Mutating a nanobody against a Streptomyces peptidoglycan-binding protein

Target, a peptidoglycan-binding protein from Streptomyces (possibly one domain of it): MASDVCNFTNQRPRLERGSSGAAVQQAQCYLNSSLTGDGLDVDGEFGPVTEKALRRFQGCADITVDGICGAQTWSHLTLWANGPDFAC

Starting nanobody: QVQLQESGGGLVQAGGSLRLSCAASGRTDGINAMGWFRQAPGKEREFVAAILWDSGSTNYADSVKGRFTISRDNAKNTVYLQMNSLKPEDTAVYYCAAVVEVGPNIEEFYWGQGTQVTVSS

The predicted pose of the binder on its target:
């Protein structure tokens, strides 16, 4: 069946403000697929805009809103990004 | 590697109920979450429901809230979808999905083969 919508990396490290690299690109790609609106530049830099988008996702998914992409957030991102249009 | 096998689909009248099952086999000790998606003919695949494996926290698409219930049996590595008050709009192939930690901070995403649910008016 269909593969993952985002294919930068299968790594799932803890990400937070200041993180960089392919895992940040993966999270940005997932956020773009999960949230409505303009979307993030998939630049691999976890800056204020990425943090704000992550907090928005966490609130919508009804999980801890801390702006940190840990294991709980990663699992939700992976599932939500691979579905069509979410109203977040 | 994880294999997902859905069962429980079929033909049902509007207003009726079905219960879907999805059994995970293989290297299942890292399951973090499981869920259900569906795809109707000519439509994009859509999220239906998900459950976090350890906490049991659930999330549902608005279109199914109050009618569908996701649950799991950790001992059997099985997720269920109880579908009540079915409508013709629920007609679709239903796919099971799993998010599995396969190494330290490494995650894989798996899909099942799908099971057909047809709701007649």
């Amino acid at each position: 069946m269909a593969s993952d919508v985002c294919n930068f990396t299968n790594q799932r490290p803890r990400l937070e403000r200041g993180s960089s690299g392919a895992a940040v690109q993966q999270a940005q790609c997932y956020l773009n697929s999960s949230l409505t609106g303009d979307g993030l530049d998939v630049d691999g830099e976890f800056g204020p805009v990425t943090e704000k988008a992550l907090r928005r996702f966490q609130g919508c998914a009804d999980i801890t809103v801390d702006g940190i992409c840990g294991a709980q957030t990663w699992s939700h991102l992976t599932l939500w990004a691979n579905g069509p249009d979410f109203a977040c | 590697q994880v294999q997902l096998q859905e069962s429980g689909g079929g033909l049902v009248q509007a207003g009726g109920s079905l219960r879907l099952s999805c059994a995970a086999s293989g290297r299942t000790d890292g399951i973090n979450a499981m869920g259900w998606f569906r795809q109707a003919p000519g439509k994009e695949r859509e999220f239906v429901a998900a459950i976090l494996w350890d906490s049991g926290s659930t999330n549902y698409a608005d279109s199914v809230k109050g009618r569908f219930t996701i649950s799991r049996d950790n001992a059997k590595n099985t997720v269920y979808l109880q579908m009540n008050s079915l409508k013709p709009e629920d007609t679709a192939v239903y796919y099971c999905a799993a998010v599995v930690e396969v190494g330290p901070n490494i995650e894989e995403f798996y899909w099942g083969q799908g099971t057909q649910v047809t709701v007649s008016s």

The site comprised a helical stretch of the target around S75, T78, L79 and N82, the following loop, and the N-terminal segment through P13. The nanobody met it mainly through CDR3 and framework residues. Both chains are numbered sequentially, without an antibody scheme, and residues belong to the binder unless marked as the target's. All structures and binding changes described here were computed, and none was measured. Each mutant was built on and compared with the best design so far, called the template.

With L52Y and N105Y, computed binding went up sharply, and this mutant became the template. In CDR2, Y52 lay against target H76 and L79, whereas leucine had touched target Q72 and H76. In CDR3, Y105 preserved the backbone hydrogen bond with target R12 and the contact with target R12 and P13. Framework N59 gained a hydrogen bond to target W80, while R45 lost one to target N82. Better coverage of the helix may have helped, but neither mutation could be credited alone.

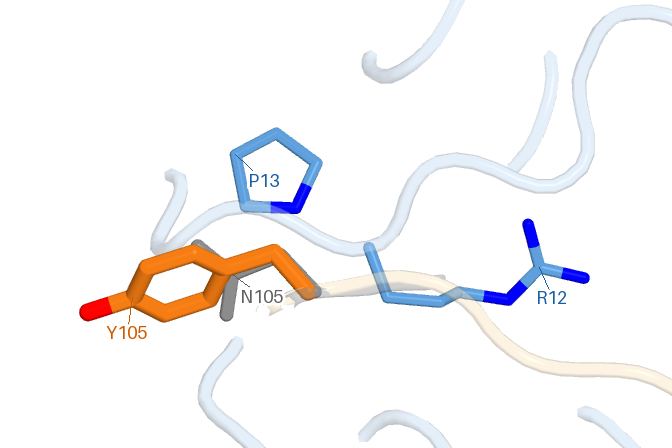
N105Y beside target R12 and P13, with the old side chain in gray, the new one in orange and target residues in blue. Each close-up shows one of several predicted models, with close polar atoms joined by dashes; the text follows the consensus of the predictions, so the two can differ.

The Y52Q and I106V mutant was predicted to bind worse and was not kept. Q52 formed hydrogen bonds to target S75 and H76 but no longer reached target L79, and N59 lost its bond to target W80. In CDR3, V106 touched target N10 as isoleucine had. The new polar contacts apparently did not offset the pair's costs.

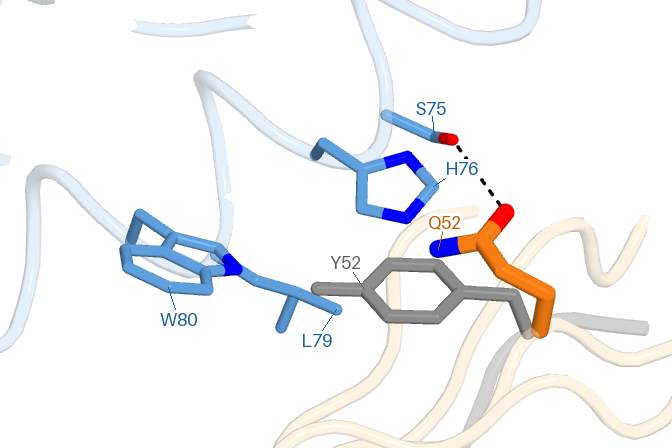
Y52Q near target S75, H76, L79 and W80.

Y52T with E107D sent computed binding far down, leaving the template unchanged. T52 retained target H76 but gave up target L79. In CDR3, D107 kept the backbone bond with target N10 and the salt bridge to target R12, yet lost the hydrogen bond to target T78. Aspartate, one carbon shorter than glutamate, probably could not reach both side chains.

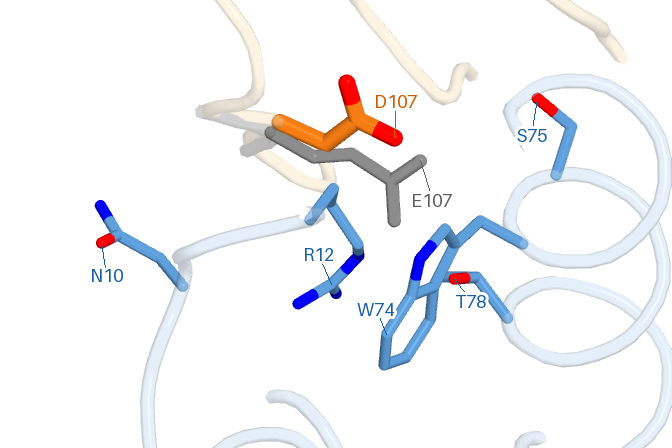
E107D among target N10, R12, W74, S75 and T78.

A33F and F109L raised computed binding, and both were carried forward. In CDR1, alanine had touched only target L79, while F33 also covered target S75. In CDR3, L109 stayed against target D4 and T78 but withdrew from target L79 and N82. Meanwhile R45 gained hydrogen bonds to target S3 and N82. One plausible reading was that the new ring filled space over the helix while the smaller leucine made room for R45.

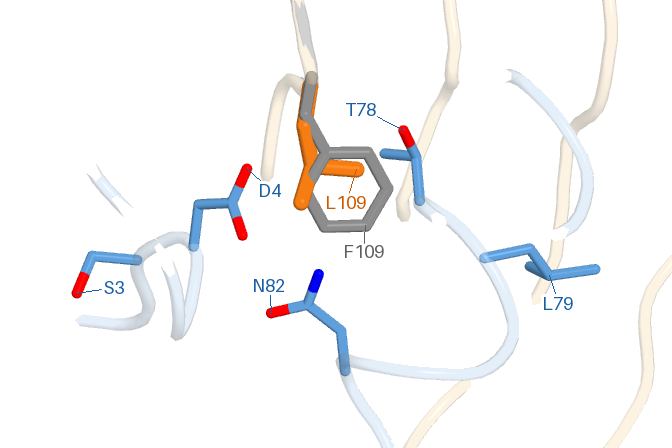
F109L with target S3, D4, T78, L79 and N82.

The mutant carrying F33K and L109D was predicted to bind far worse and was discarded. No reliable complex emerged, so its contacts were unknown. Both mutations put charges where nonpolar side chains had covered the helix, and D109 might also have repelled target D4.

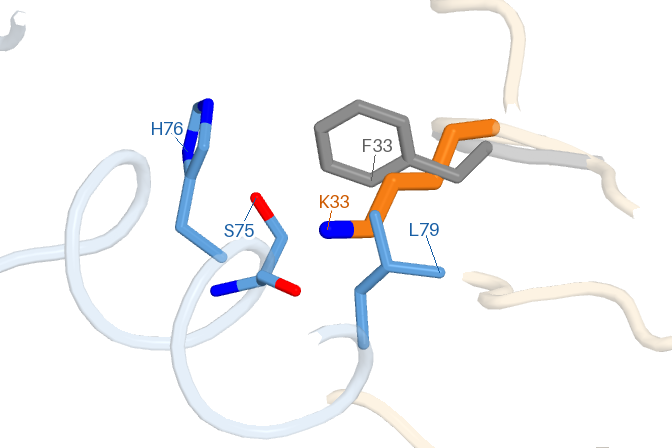
F33K laid onto the template's pose, near target S75, H76 and L79.

Combining E107D with L109T lowered computed binding greatly, and the template stood. D107 still touched target R12 but lost the salt bridge and the hydrogen bonds to target N10 and T78. T109 only grazed target T78 and left target D4. Shortening both side chains seemed to loosen this stretch of CDR3.

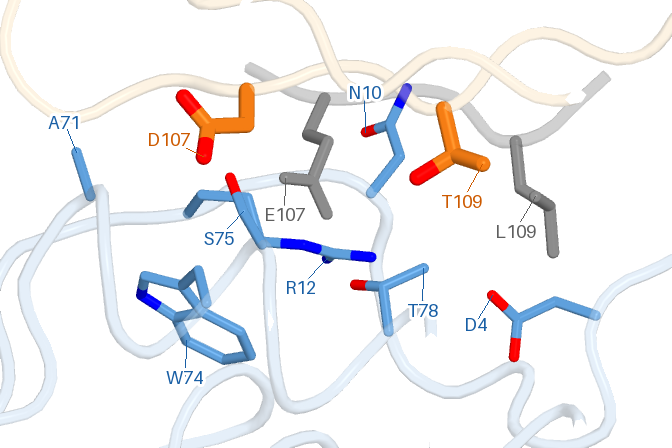
E107D and L109T around target D4, N10, R12 and T78.

After F33L and Y105N, computed binding went down, so the pair was dropped. L33 kept target S75 but lost target L79, whereas N105 made the same contacts as tyrosine. This pointed to reduced nonpolar contact at position 33, although the effects were not separated.

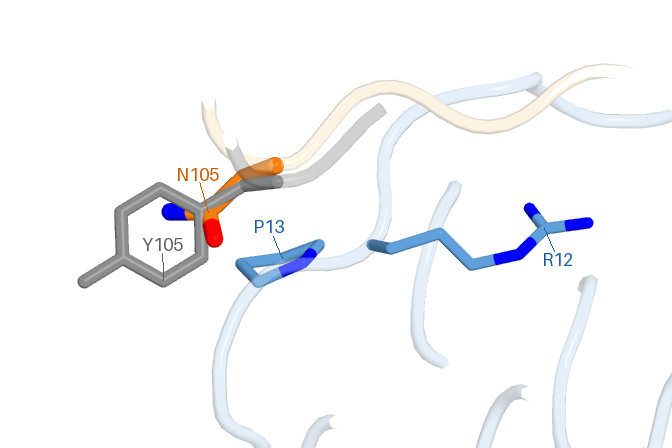
Y105N beside target R12 and P13.

Y105R together with L109N was predicted to bind much worse and was set aside. The nanobody could not be placed with confidence. Arginine would have brought a positive charge near target R12, and asparagine would have replaced leucine's nonpolar contact with target T78, so either could have been responsible.

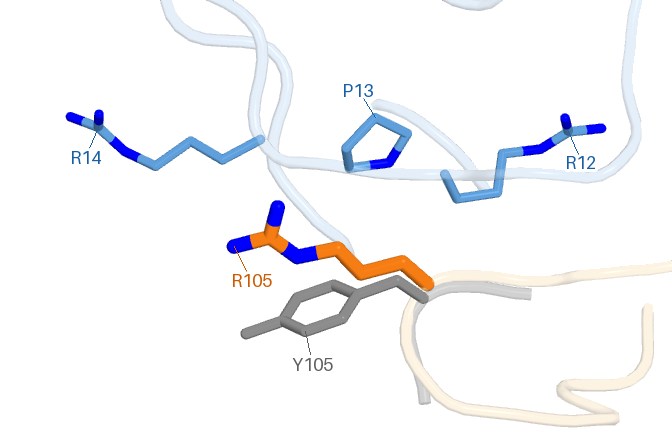
Y105R superimposed on the template's pose, with target R12, P13 and R14.

F33L and E107G produced a large fall in computed binding and were not retained. This time L33 touched both target S75 and L79. G107 kept only the backbone bond with target N10, losing the salt bridge to target R12 and the hydrogen bond to target T78. The missing glutamate side chain was the likelier cause, perhaps compounded by glycine's flexibility.

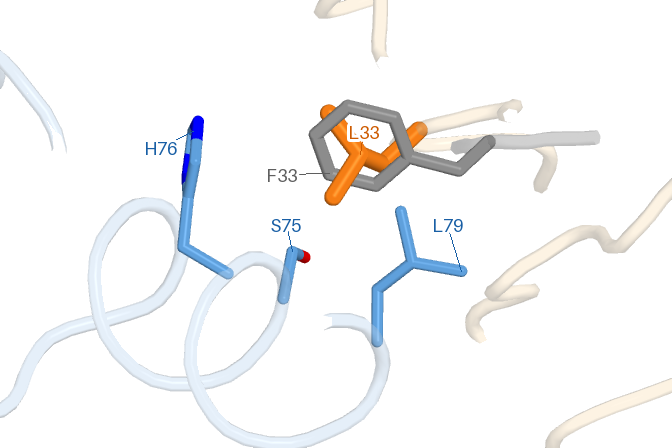
F33L against target S75, H76 and L79.

For Y105H with E107R, computed binding dropped steeply, and the template remained. The model gave no dependable arrangement of the two proteins. Reversing the charge at position 107 would have turned attraction to target R12 into repulsion, while the histidine's role was unresolved.

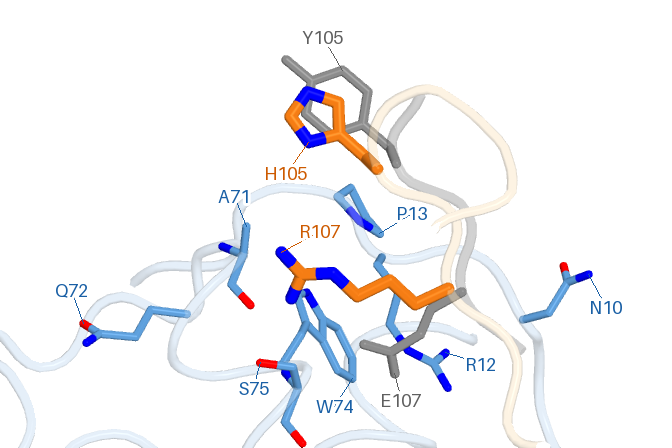
E107R and Y105H laid onto the template's pose, near target N10, R12, P13 and W74.

N32P and F33M left computed binding about the same and were not adopted. In CDR1, P32 rested on target S75, which asparagine had scarcely reached. M33 kept target S75 and L79 and added target H76, suggesting that a flexible nonpolar chain could stand in for the ring. Elsewhere, F47 gained a backbone bond to target D85 while R45 lost bonds to target S3 and N82, changes that may have cancelled.

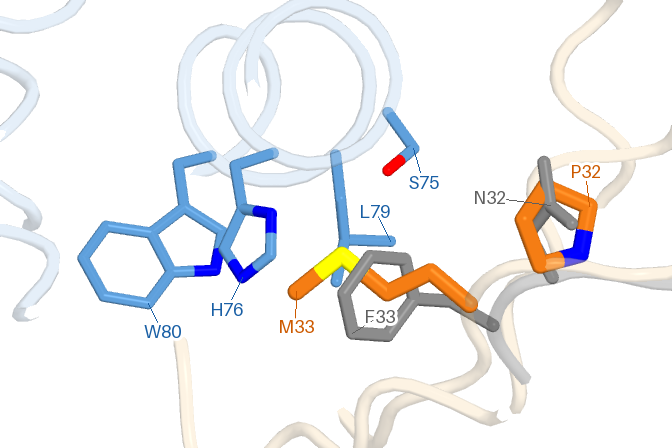
F33M and N32P with target S75, H76, L79 and W80.

The F33W and L109E mutant was predicted to bind far worse and was rejected. Its placement was too uncertain to assign contacts. Tryptophan may have crowded the helix, and glutamate would have set a negative charge beside target D4.

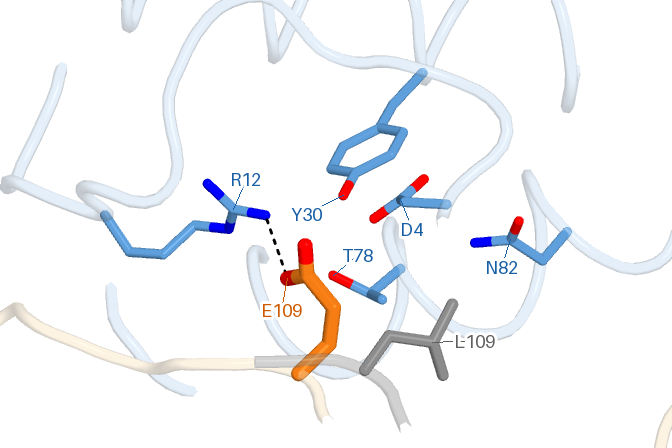
L109E among target D4, R12, Y30, T78 and N82.

E108N plus L109A cut computed binding heavily, so the template was kept. The nanobody settled in a different orientation. N108 lacked glutamate's hydrogen bond to target N10 and merely brushed target A2, while A109 touched target T78 and L79 instead of target D4 and T78. The replaced CDR3 side chains may have helped hold the loop in position.

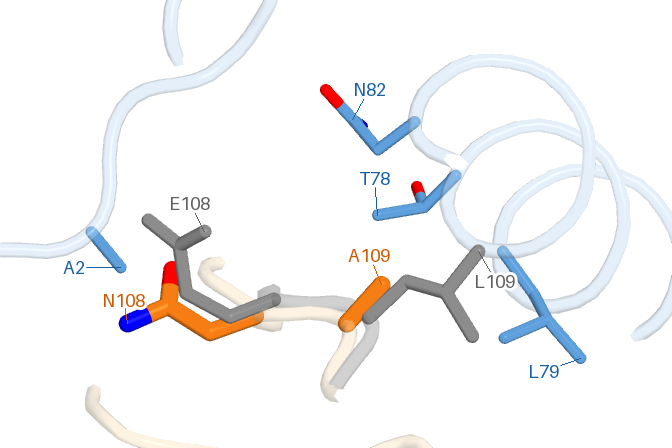
L109A and E108N near target A2, T78, L79 and N82, with the template laid onto the new pose.

With E107Q and L109R, computed binding went far down, and neither was kept. No trustworthy complex was obtained. Neutral glutamine could not have preserved the salt bridge to target R12, and arginine was perhaps too long and polar for leucine's place, despite the nearby target D4.

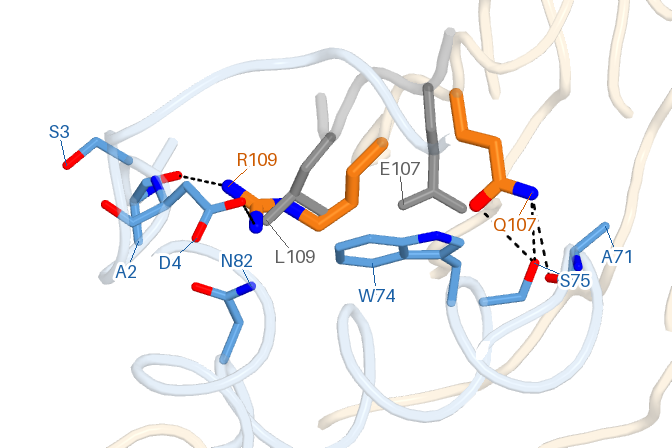
L109R and E107Q with target A2, S3, D4, W74, S75 and N82.

S55D and Y105N gave a mutant that was predicted to bind better and became the template. Position 55 in CDR2 had no stable contact with the target before or after, and N105 matched tyrosine's contacts with target R12 and P13. Elsewhere, N32 met target S75, and E46 and F47 engaged target D85. Contacts at the mutated positions did not explain the gain.

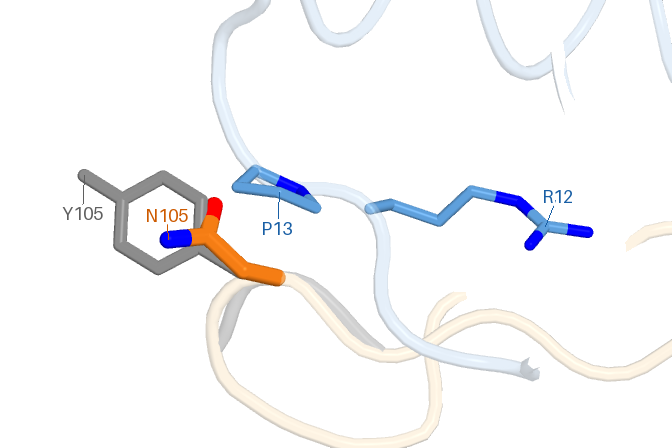
Y105N next to target R12 and P13.

Y52Q with V99I increased computed binding, and both entered the template. Q52 hardly touched target H76, on which tyrosine had rested. In CDR3, I99 covered target S75, T78 and L79 as valine had, and its extra carbon may have filled that space more closely. Y52Q had earlier appeared in a poorer mutant, which hinted at I99 as the contributor without establishing it.

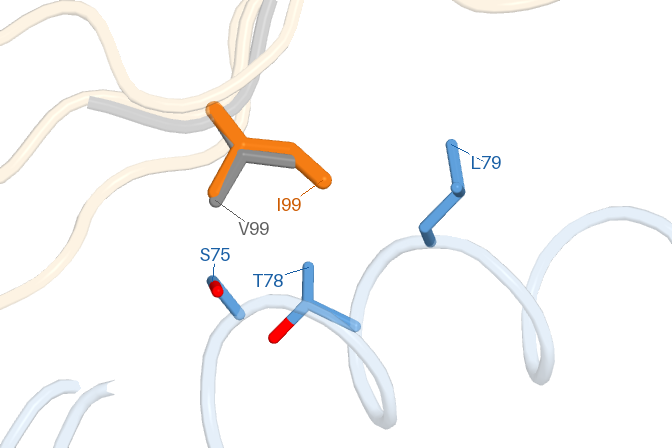
V99I against target S75, T78 and L79.

The F33S and E107Y mutant was predicted to bind much worse and was abandoned. S33 formed a hydrogen bond to target S75 but surrendered the ring's contacts with target H76 and L79. Y107 kept the backbone bond with target N10 and still touched target R12, but lost the salt bridge and the bond to target T78. New hydrogen bonds from N32, Q52 and N59 to the helix apparently did not compensate.

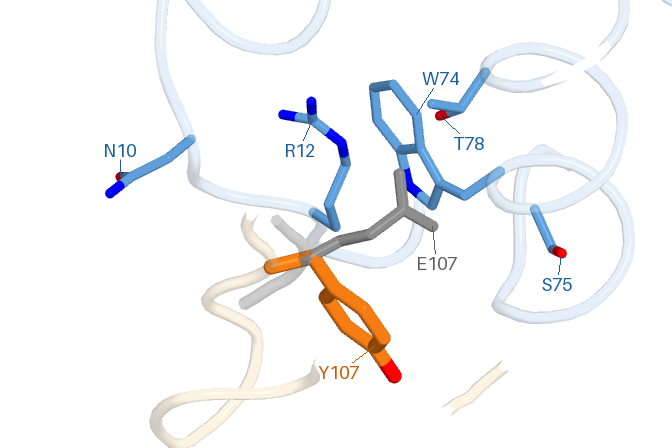
E107Y among target N10, R12, W74, S75 and T78.

The best design carried A33F, L52Q, S55D, V99I and F109L, and was predicted to bind far better than the starting nanobody: QVQLQESGGGLVQAGGSLRLSCAASGRTDGINFMGWFRQAPGKEREFVAAIQWDDGSTNYADSVKGRFTISRDNAKNTVYLQMNSLKPEDTAVYYCAAIVEVGPNIEELYWGQGTQVTVSS

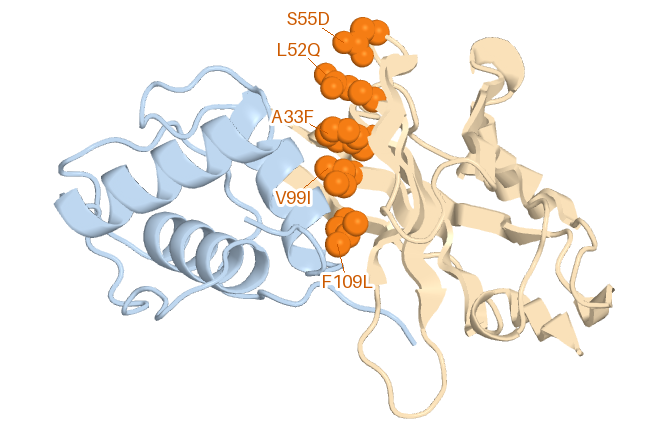
The whole final complex, with the target in pale blue, the binder in pale orange and side chains that differ from the start as orange spheres.

Overall, the predictions favored nonpolar cover for target S75, T78 and L79: phenylalanine or perhaps methionine at position 33, isoleucine at 99 and leucine at 109, supported by F37, F47 and A50. Beside this patch they favored glutamate at 107, whose charge and length let it join target R12 and T78. Backbone bonds from positions 105 and 107, the bond from E108 to target N10, and those from R45 to target S3 and N82 completed the polar network. Positions 52 and 105 were more permissive, since neither needed to remain tyrosine.

Because mutations came in pairs, these preferences remained inferences. The predictions argued against shortening, neutralizing or reversing E107, against charged, polar or very small residues at 109, and against trading nonpolar contact at 33 for a charge or a hydrogen bond.